Student: The target is a bacterial BolA family transcriptional regulator, with this sequence: MNYVHKIDKLLRECFEPIFLEVIDESELHRGHTGFKEGTQTHFKILISAKIFEKMPRVARERAIHKALGSSIMQDIHALSIKFQ

The starting antibody Fv is: VH: DVQLQESGPSLVKPSQTLSLTCSVTGDLIIFFQWSWIRKFPGNRLEYMGFVPVSGSTHYNPSLKSRISITRDTSKNQYYLDLNSVTTEDTATYYCANFQLEYWGQGTLVTVSA VL: DIVLTQSPATLSVTPGNSVSLSCRASQSVSDELHWYQQKSHESPRLLIKYASSRESGIPSRFSGSGSGTDFTLSINSVETEDFGMYFCQQSETSPYTFGGGTKLEIK

Predicted complex (target, then binder):
């Protein structure tokens, strides 16, 4: 399963972002809690979208989590979101 | 817990507009993408379309310009309008979230003269 | 549109036995293939997401496999509550499409 591709696709479909970058940071967490060799566990999202201008940060994060859905959210260990 | 409930007429005459409401409780619709799906007699399912958070709707081309999906965030509701219906639009209509994790109970709409 | 062909159309099974349901796509959908159960007078229920990821609360006797064009839903030791319709659905290419369904019924 390619989570970078899935996350990128879902966020584009739901938010029409001006800028979107999805980064698999799993190797940066080698030796930390939740790290599993060869798995995709830690992700960073860099995103800007016009709709977010009307939303407080907590609401933006909730909307992103709902767009990804429960299956992806259950499988990943950490998700960092930076709004540009 | 998110819950969805479809409502609207159970009988619509040919050439009229079928209008349905999806009422959402347990969370705000601004956090989700919402879809409409229908199930024809004979168990065939059709994905009709969805409205993303951005507001730019995505429709199944088979429905062309007959379909409109809109929302009212103040009422926490989604709407389906299907224009110029025929008896072939007789189906059970479901609202669901984009990921199809949460489904309404479904409402049967019969198109008959 | 991507056509999903489910087989068999009807599958009769004695409770306690295991079954496999097939879904074949007309072109590759990668792992963007999902499985739903629909019992009489109920809404569809998501079982398996992304070919093989079991949804929370779904019994472990359900499992999914496959990628590309050929997918399988397996039910080990079928229980009486499992009878009903099963649908596959793809989300790789718009418009999203569903298979025609497999009816699982008591033998």
């Amino acid at each position: 399963m390619n989570y970078v591709h899935k996350i990128d696709k879902l966020l584009r479909e739901c938010f029409e972002p001006i800028f979107l970058e999805v980064i698999d940071e799993s190797e940066l967490h080698r030796g930390h809690t939740g790290f599993k060799e060869g798995t995709q566990t830690h992700f960073k999202i860099l995103i800007s979208a016009k709709i977010f201008e009307k939303m407080p940060r907590v609401a933006r994060e909730r909307a992103i989590h709902k767009a990804l859905g429960s299956s992806i959210m259950q499988d990943i260990h950490a998700l960092s979101i930076k709004f540009q | 817990d998110v819950q969805l409930q479809e409502s609207g007429p159970s009988l619509v005459k040919p050439s009229q507009t079928l209008s349905l409401t999806c009422s959402v409780t347990g969370d705000l619709i601004i956090f989700f993408q919402w879809s409409w799906i229908r199930k024809f007699p004979g168990n065939r399912l059709e994905y009709m379309g969805f409205v993303p958070v951005s507001g730019s709707t995505h429709y199944n081309p088979s429905l062309k310009s007959r379909i409109s999906i809109t929302r009212d965030t103040s009422k926490n509701q989604y709407y389906l309008d299907l224009n110029s219906v025929t008896t072939e639009d007789t189906a059970t209509y479901y609202c669901a979230n984009f990921q199809l994790e949460y489904w309404g109970q479904g409402t049967l709409v019969t198109v008959s003269a | 549109d991507i056509v999903l062909t489910q087989s068999p159309a009807t599958l009769s099974v004695t409770p306690g036995n295991s079954v496999s349901l097939s879904c074949r796509a007309s072109q590759s959908v990668s792992d963007e293939l999902h499985w739903y159960q629909q019992k009489s007078h109920e809404s569809p229920r998501l079982l398996i997401k992304y070919a093989s990821s079991r949804e929370s609360g779904i019994p472990s006797r359900f499992s999914g496999s496959g990628s590309g064009t050929d997918f399988t839903l397996s039910i080990n030791s079928v229980e009486t509550e499992d009878f009903g319709m099963y649908f596959c659905q793809q989300s790789e290419t718009s418009p999203y499409t569903f298979g025609g369904g497999t009816k699982l019924e008591i033998k």

Tutor: Nothing here is measured in a lab; the structures and outcomes are all computed predictions.

Student: Number each chain sequentially, with H: for heavy, L: for light and no prefix for the target. The first mutant has F to L at position H:31 and Y to T at L:96. H:F31 rests on A59 and R62, and L:Y96 hydrogen-bonds to E13. Is predicted binding better, worse or the same?

Tutor: About the same, so the start remains the incumbent. Leucine keeps both contacts, while threonine has no lasting contact. The L:Y96 bond seems dispensable, unless the leucine offsets its loss.

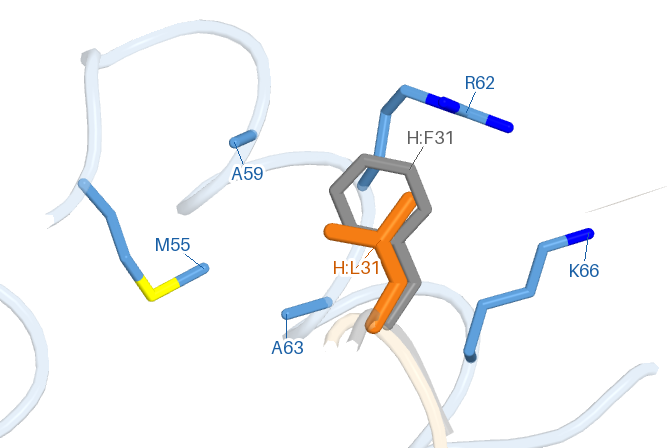
F to L at H:31 beside A59 and R62, with the old side chain gray, the new one orange and target residues blue. Here and below, any dashes link polar atoms that lie close in one sampled model; the text goes by what most predictions agree on, which may be fewer bonds.

Student: Take Q to T at H:99 and D to V at L:31. H:Q99 lies against L68 and G69 and bonds to the backbone of A67 and L68; L:D31 forms a salt bridge with K6. Does the modelled complex tighten or loosen?

Tutor: It loosens greatly. Both new residues only graze the target. Valine cannot pair with lysine's charge, a plausible cost, but the replacements cannot be judged separately.

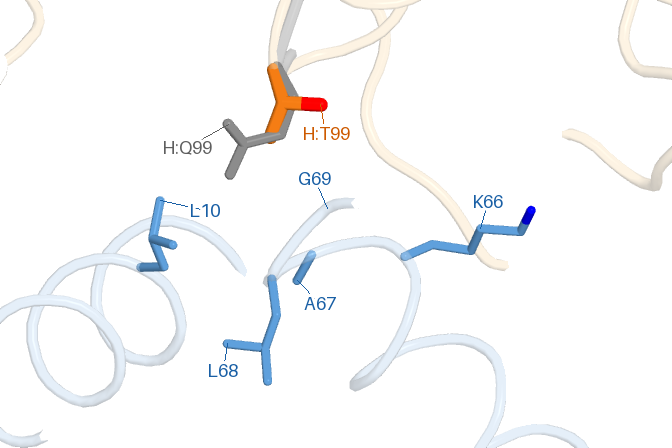
Q to T at H:99, with K66, A67, L68 and G69.

Student: Do P to N at H:52 and S to N at L:53 help or hurt? H:P52 sits against C14, and L:S53 only brushes M1, S71 and D75.

Tutor: They help in the prediction, and this mutant becomes the incumbent. H:N52 keeps C14 and bonds to the E13 backbone, while L:N53 bonds to S71 and D75. Amides can both donate and accept hydrogen bonds, which probably suits these polar spots, though either replacement could carry the gain. Nearby, H:S54 loses its backbone bond to C14.

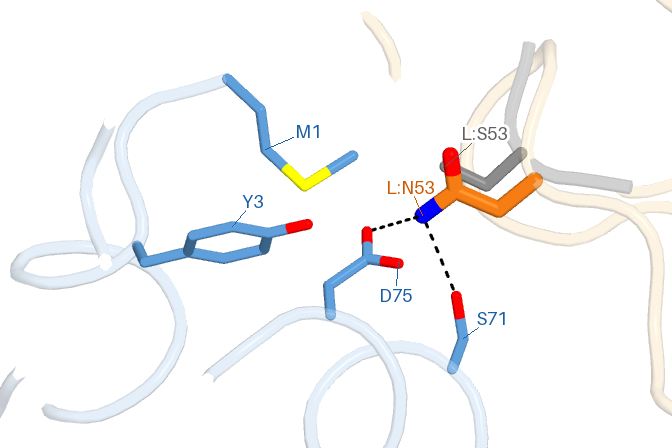
S to N at L:53, with M1, Y3, S71 and D75.

Student: H:F31 now meets M55 and A59, and L:Y50 covers M1, K6, S71 and I72. Weaker or stronger: the binder with F to I at H:31 and Y to L at L:50?

Tutor: Weaker, as predicted. Isoleucine shifts to R62 and A63, and leucine keeps only M1 and K6. The tyrosine ring may be needed to span the patch out to S71 and I72, although the heavy-chain replacement could also contribute.

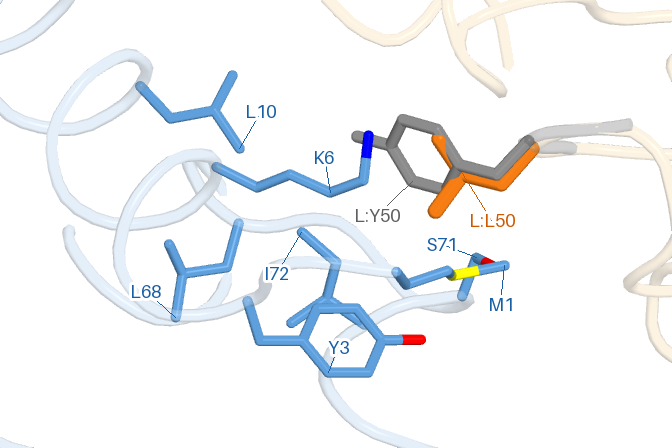
Y to L at L:50, with M1, K6, S71 and I72.

Student: Suppose R to Y at L:54 were present, where the arginine just skims Q74. Would this be a poorer binder?

Tutor: No, it is expected to be about as good, and the incumbent stays. Tyrosine also just skims Q74, so the position probably lies too far out to matter much.

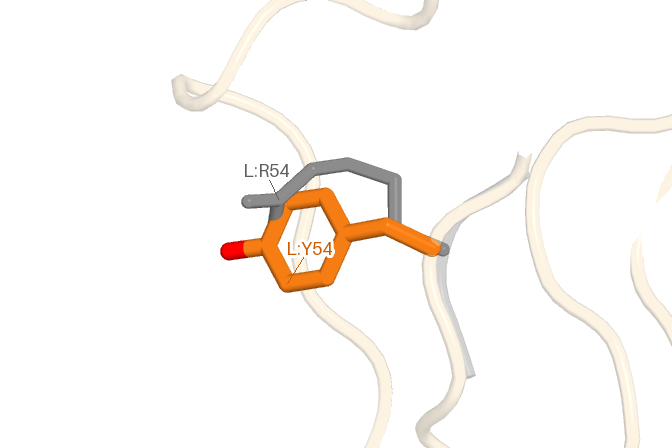
R to Y at L:54, with no target residue close enough to draw.

Student: Is the binder improved by F to G at H:31 and N to G at H:52? They contact M55 and A59, and C14 and the E13 backbone, respectively.

Tutor: It appears not; predicted binding worsens sharply. H:G31 hardly reaches the target, H:G52 makes no stable contact, and H:S56 loses its bond to E16. Glycine likely leaves gaps and makes both loops more flexible.

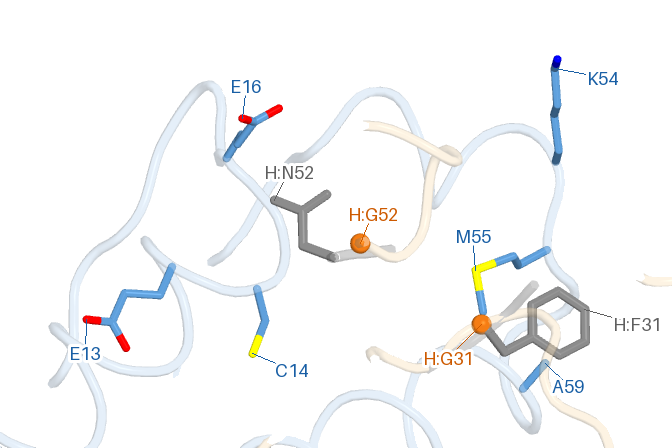
F to G at H:31 and N to G at H:52, with E13, C14, E16, M55 and A59.

Student: With only F to P at H:31, replacing the ring against M55 and A59, is the mutant better, worse or the same?

Tutor: Worse, by the prediction. Proline holds no contact, although neighboring H:I30 picks up R62. This single replacement suggests that H:31 needs a side chain reaching the helix around A59; proline may also distort the loop.

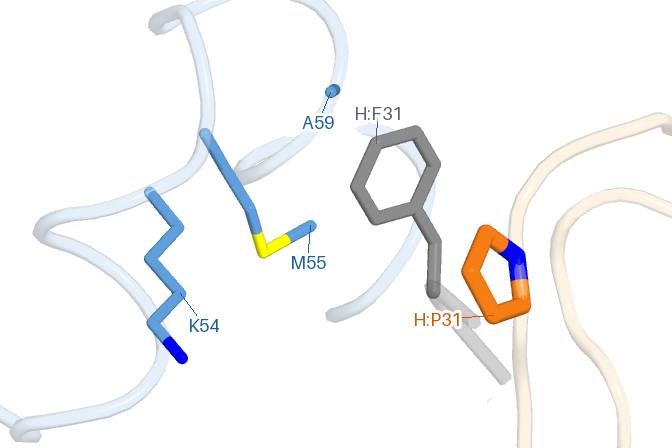
F to P at H:31, with K54, M55 and A59.

Student: H:D27 forms a salt bridge with R62, and H:F50 lightly touches E13. Do D to V at H:27 and F to G at H:50 tighten or loosen the modelled complex?

Tutor: They loosen it. Valine only brushes R62, and glycine loses touch with the target. The lost charge pair is a likely cause, but removing a large ring could also unsettle the surrounding loops.

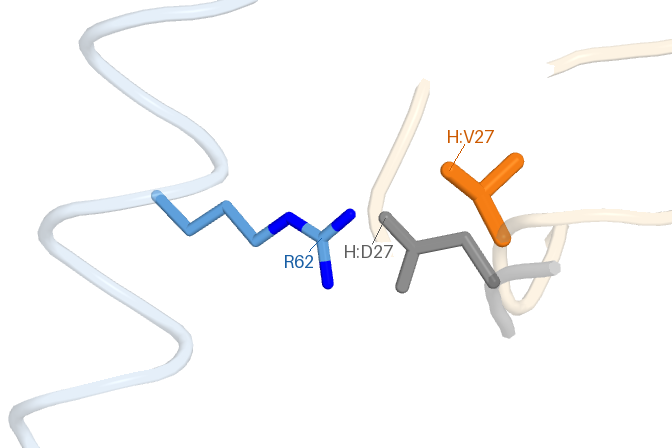
D to V at H:27, with R62.

Student: Does S to V at H:54 help or hurt? The serine makes only glancing contact with C14, F15, E16 and I51.

Tutor: It helps predicted binding, giving a new incumbent. Valine nestles against F15, E16 and I51, and its methyl groups probably suit nonpolar F15 and I51 better than a hydroxyl does. Nearby, H:V53 gains C14 and H:F50 gains E13, while H:F98 leaves L10 and C14.

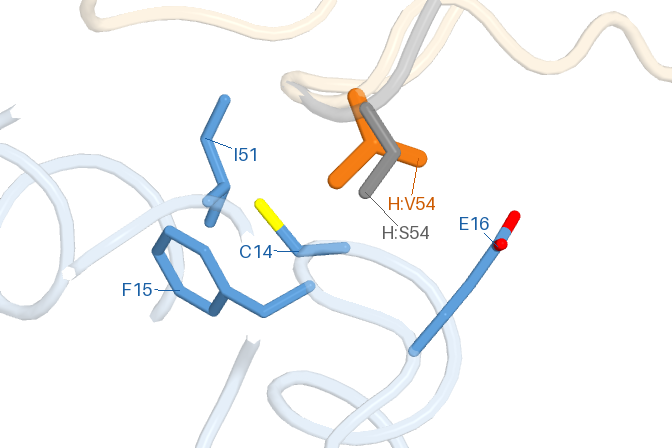
S to V at H:54, with C14, F15, E16 and I51.

Student: In that design, H:F31 touches M55, A59 and R62; H:N52 engages E13, C14 and E16; and L:Y50 meets K6, S71 and I72. Weaker or stronger with F to G at H:31, N to Y at H:52 and Y to N at L:50?

Tutor: Far weaker in the prediction. The binder cannot be placed reliably, so no new contacts can be read. Disturbing separate parts of the interface together may simply be too much.

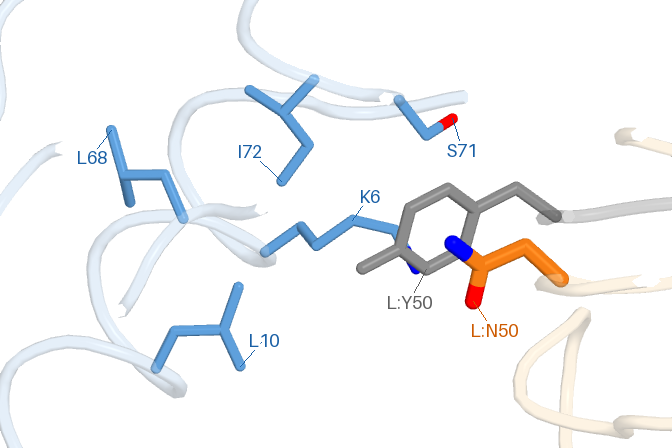
Y to N at L:50, with K6, S71 and I72.

Student: Suppose Q to A at H:33 were present, trimming a side chain that leans on C14. Would the binder be poorer?

Tutor: No, its modelled binding is about equal, and H:Q33 stays. Alanine scarcely reaches C14, but H:F98 regains L10 and C14, perhaps compensating.

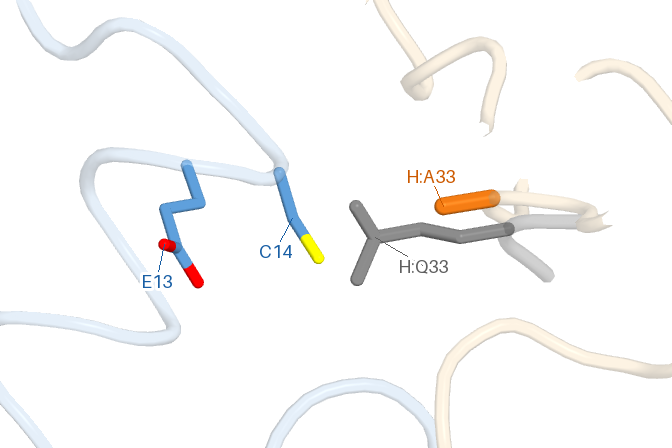
Q to A at H:33, with E13 and C14.

Student: Is the binder improved by F to Y at H:32, V to F at H:54 and Y to K at L:50? H:F32 lies along K66, H:V54 against F15, E16 and I51, and L:Y50 over K6, S71 and I72.

Tutor: It appears not; predicted binding is much worse, with no trustworthy arrangement of the complex. Lysine might repel K6, or phenylalanine might crowd the valine's site, but there are no contacts to test either idea.

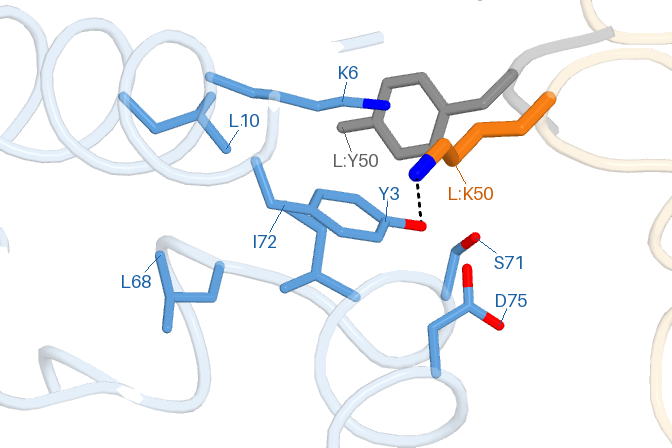
Y to K at L:50, with K6, S71, I72 and D75.

Student: Consider F to L at H:31, F to Y at H:32 and Q to L at H:99. H:F31 contacts M55, A59 and R62, H:F32 contacts K66, and H:Q99 touches G69 and bonds to the backbone of A67 and L68. Better, worse or the same?

Tutor: Better, the prediction says, and this becomes the incumbent. H:L31 fits against A59, R62 and A63, H:Y32 keeps K66, and H:L99 only grazes the surface from K66 to G69, plus L10. These contacts do not readily explain the gain, and no single replacement earns the credit. The glutamine's hydrogen bonds are evidently not essential here.

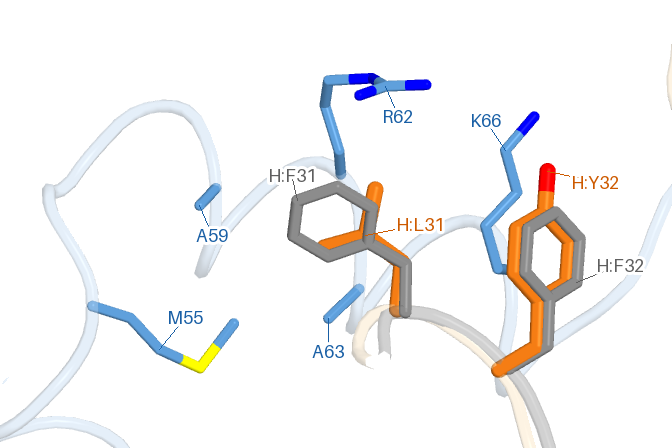
F to L at H:31 and F to Y at H:32, with A59, R62, A63 and K66.

Student: H:D27 pairs with R62, and L:D31 with K6. Do D to P at H:27 and D to Y at L:31 tighten or loosen the modelled complex?

Tutor: They loosen it. Proline makes no lasting contact, and tyrosine settles against M1 instead. The lost salt bridges probably outweigh that, consistent with the earlier mutants lacking either aspartate.

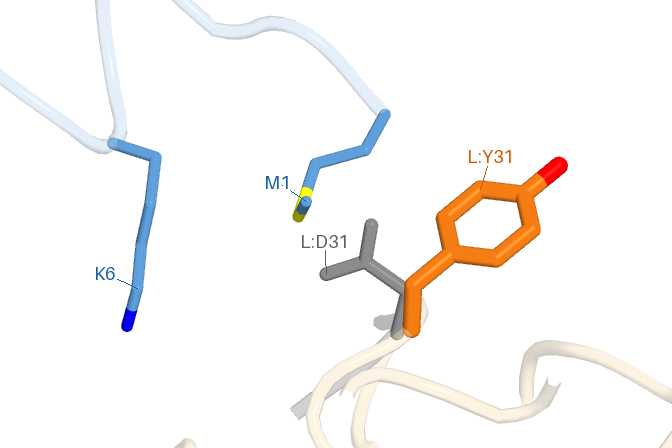
D to Y at L:31, with M1 and K6.

Student: Does S to D at L:91 help or hurt? The serine is only just in reach of K9.

Tutor: Neither, in the prediction, so the incumbent stands. Aspartate also only grazes K9 and forms no salt bridge. An opposite charge nearby seems insufficient without the right geometry.

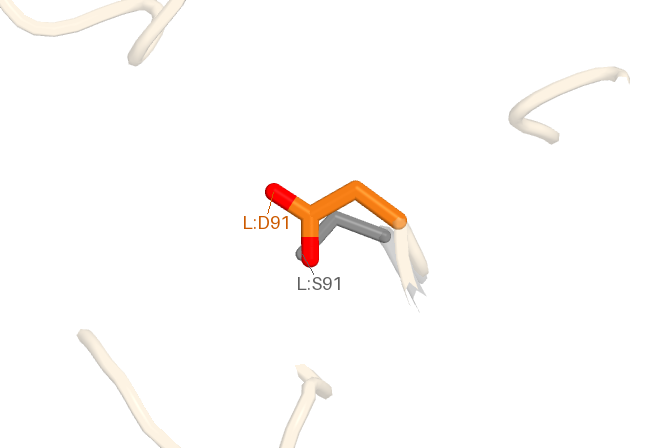
S to D at L:91, with no target residue close enough to draw.

Student: Which design is best overall?

Tutor: The incumbent carrying H:L31, H:Y32, H:N52, H:V54, H:L99 and L:N53. It is predicted to bind far better than the start, with a confidently modelled interface. Its sequence is: VH: DVQLQESGPSLVKPSQTLSLTCSVTGDLIILYQWSWIRKFPGNRLEYMGFVNVVGSTHYNPSLKSRISITRDTSKNQYYLDLNSVTTEDTATYYCANFLLEYWGQGTLVTVSA VL: DIVLTQSPATLSVTPGNSVSLSCRASQSVSDELHWYQQKSHESPRLLIKYASNRESGIPSRFSGSGSGTDFTLSINSVETEDFGMYFCQQSETSPYTFGGGTKLEIK

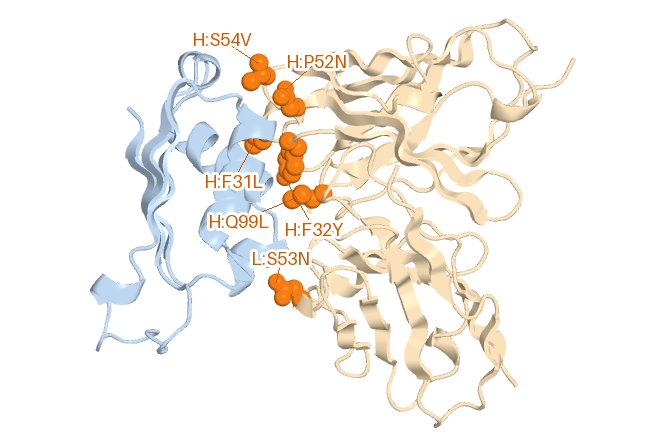
The whole final complex, with the target pale blue, the binder pale orange and side chains that differ from the start as orange spheres.

Student: What does this target want from a binder?

Tutor: The predictions favor a small, branched nonpolar side chain at H:54 against F15 and I51, the only gain traced to a single replacement. They also favor leucine or phenylalanine at H:31 beside A59 and R62, and an aromatic ring at H:32 along K66.

On evidence from combined replacements, they favor tyrosine at L:50 across K6, S71 and I72, asparagine at H:52 for E13 and E16, and asparagine at L:53 for S71 and D75. Aspartates at H:27 and L:31 suit R62 and K6. H:33, L:54, L:91 and L:96 tolerate the replacements tried.

The predictions argue against proline at H:31 and, less directly, against glycine at H:31 or H:52, losing the L:50 ring, or removing those aspartates.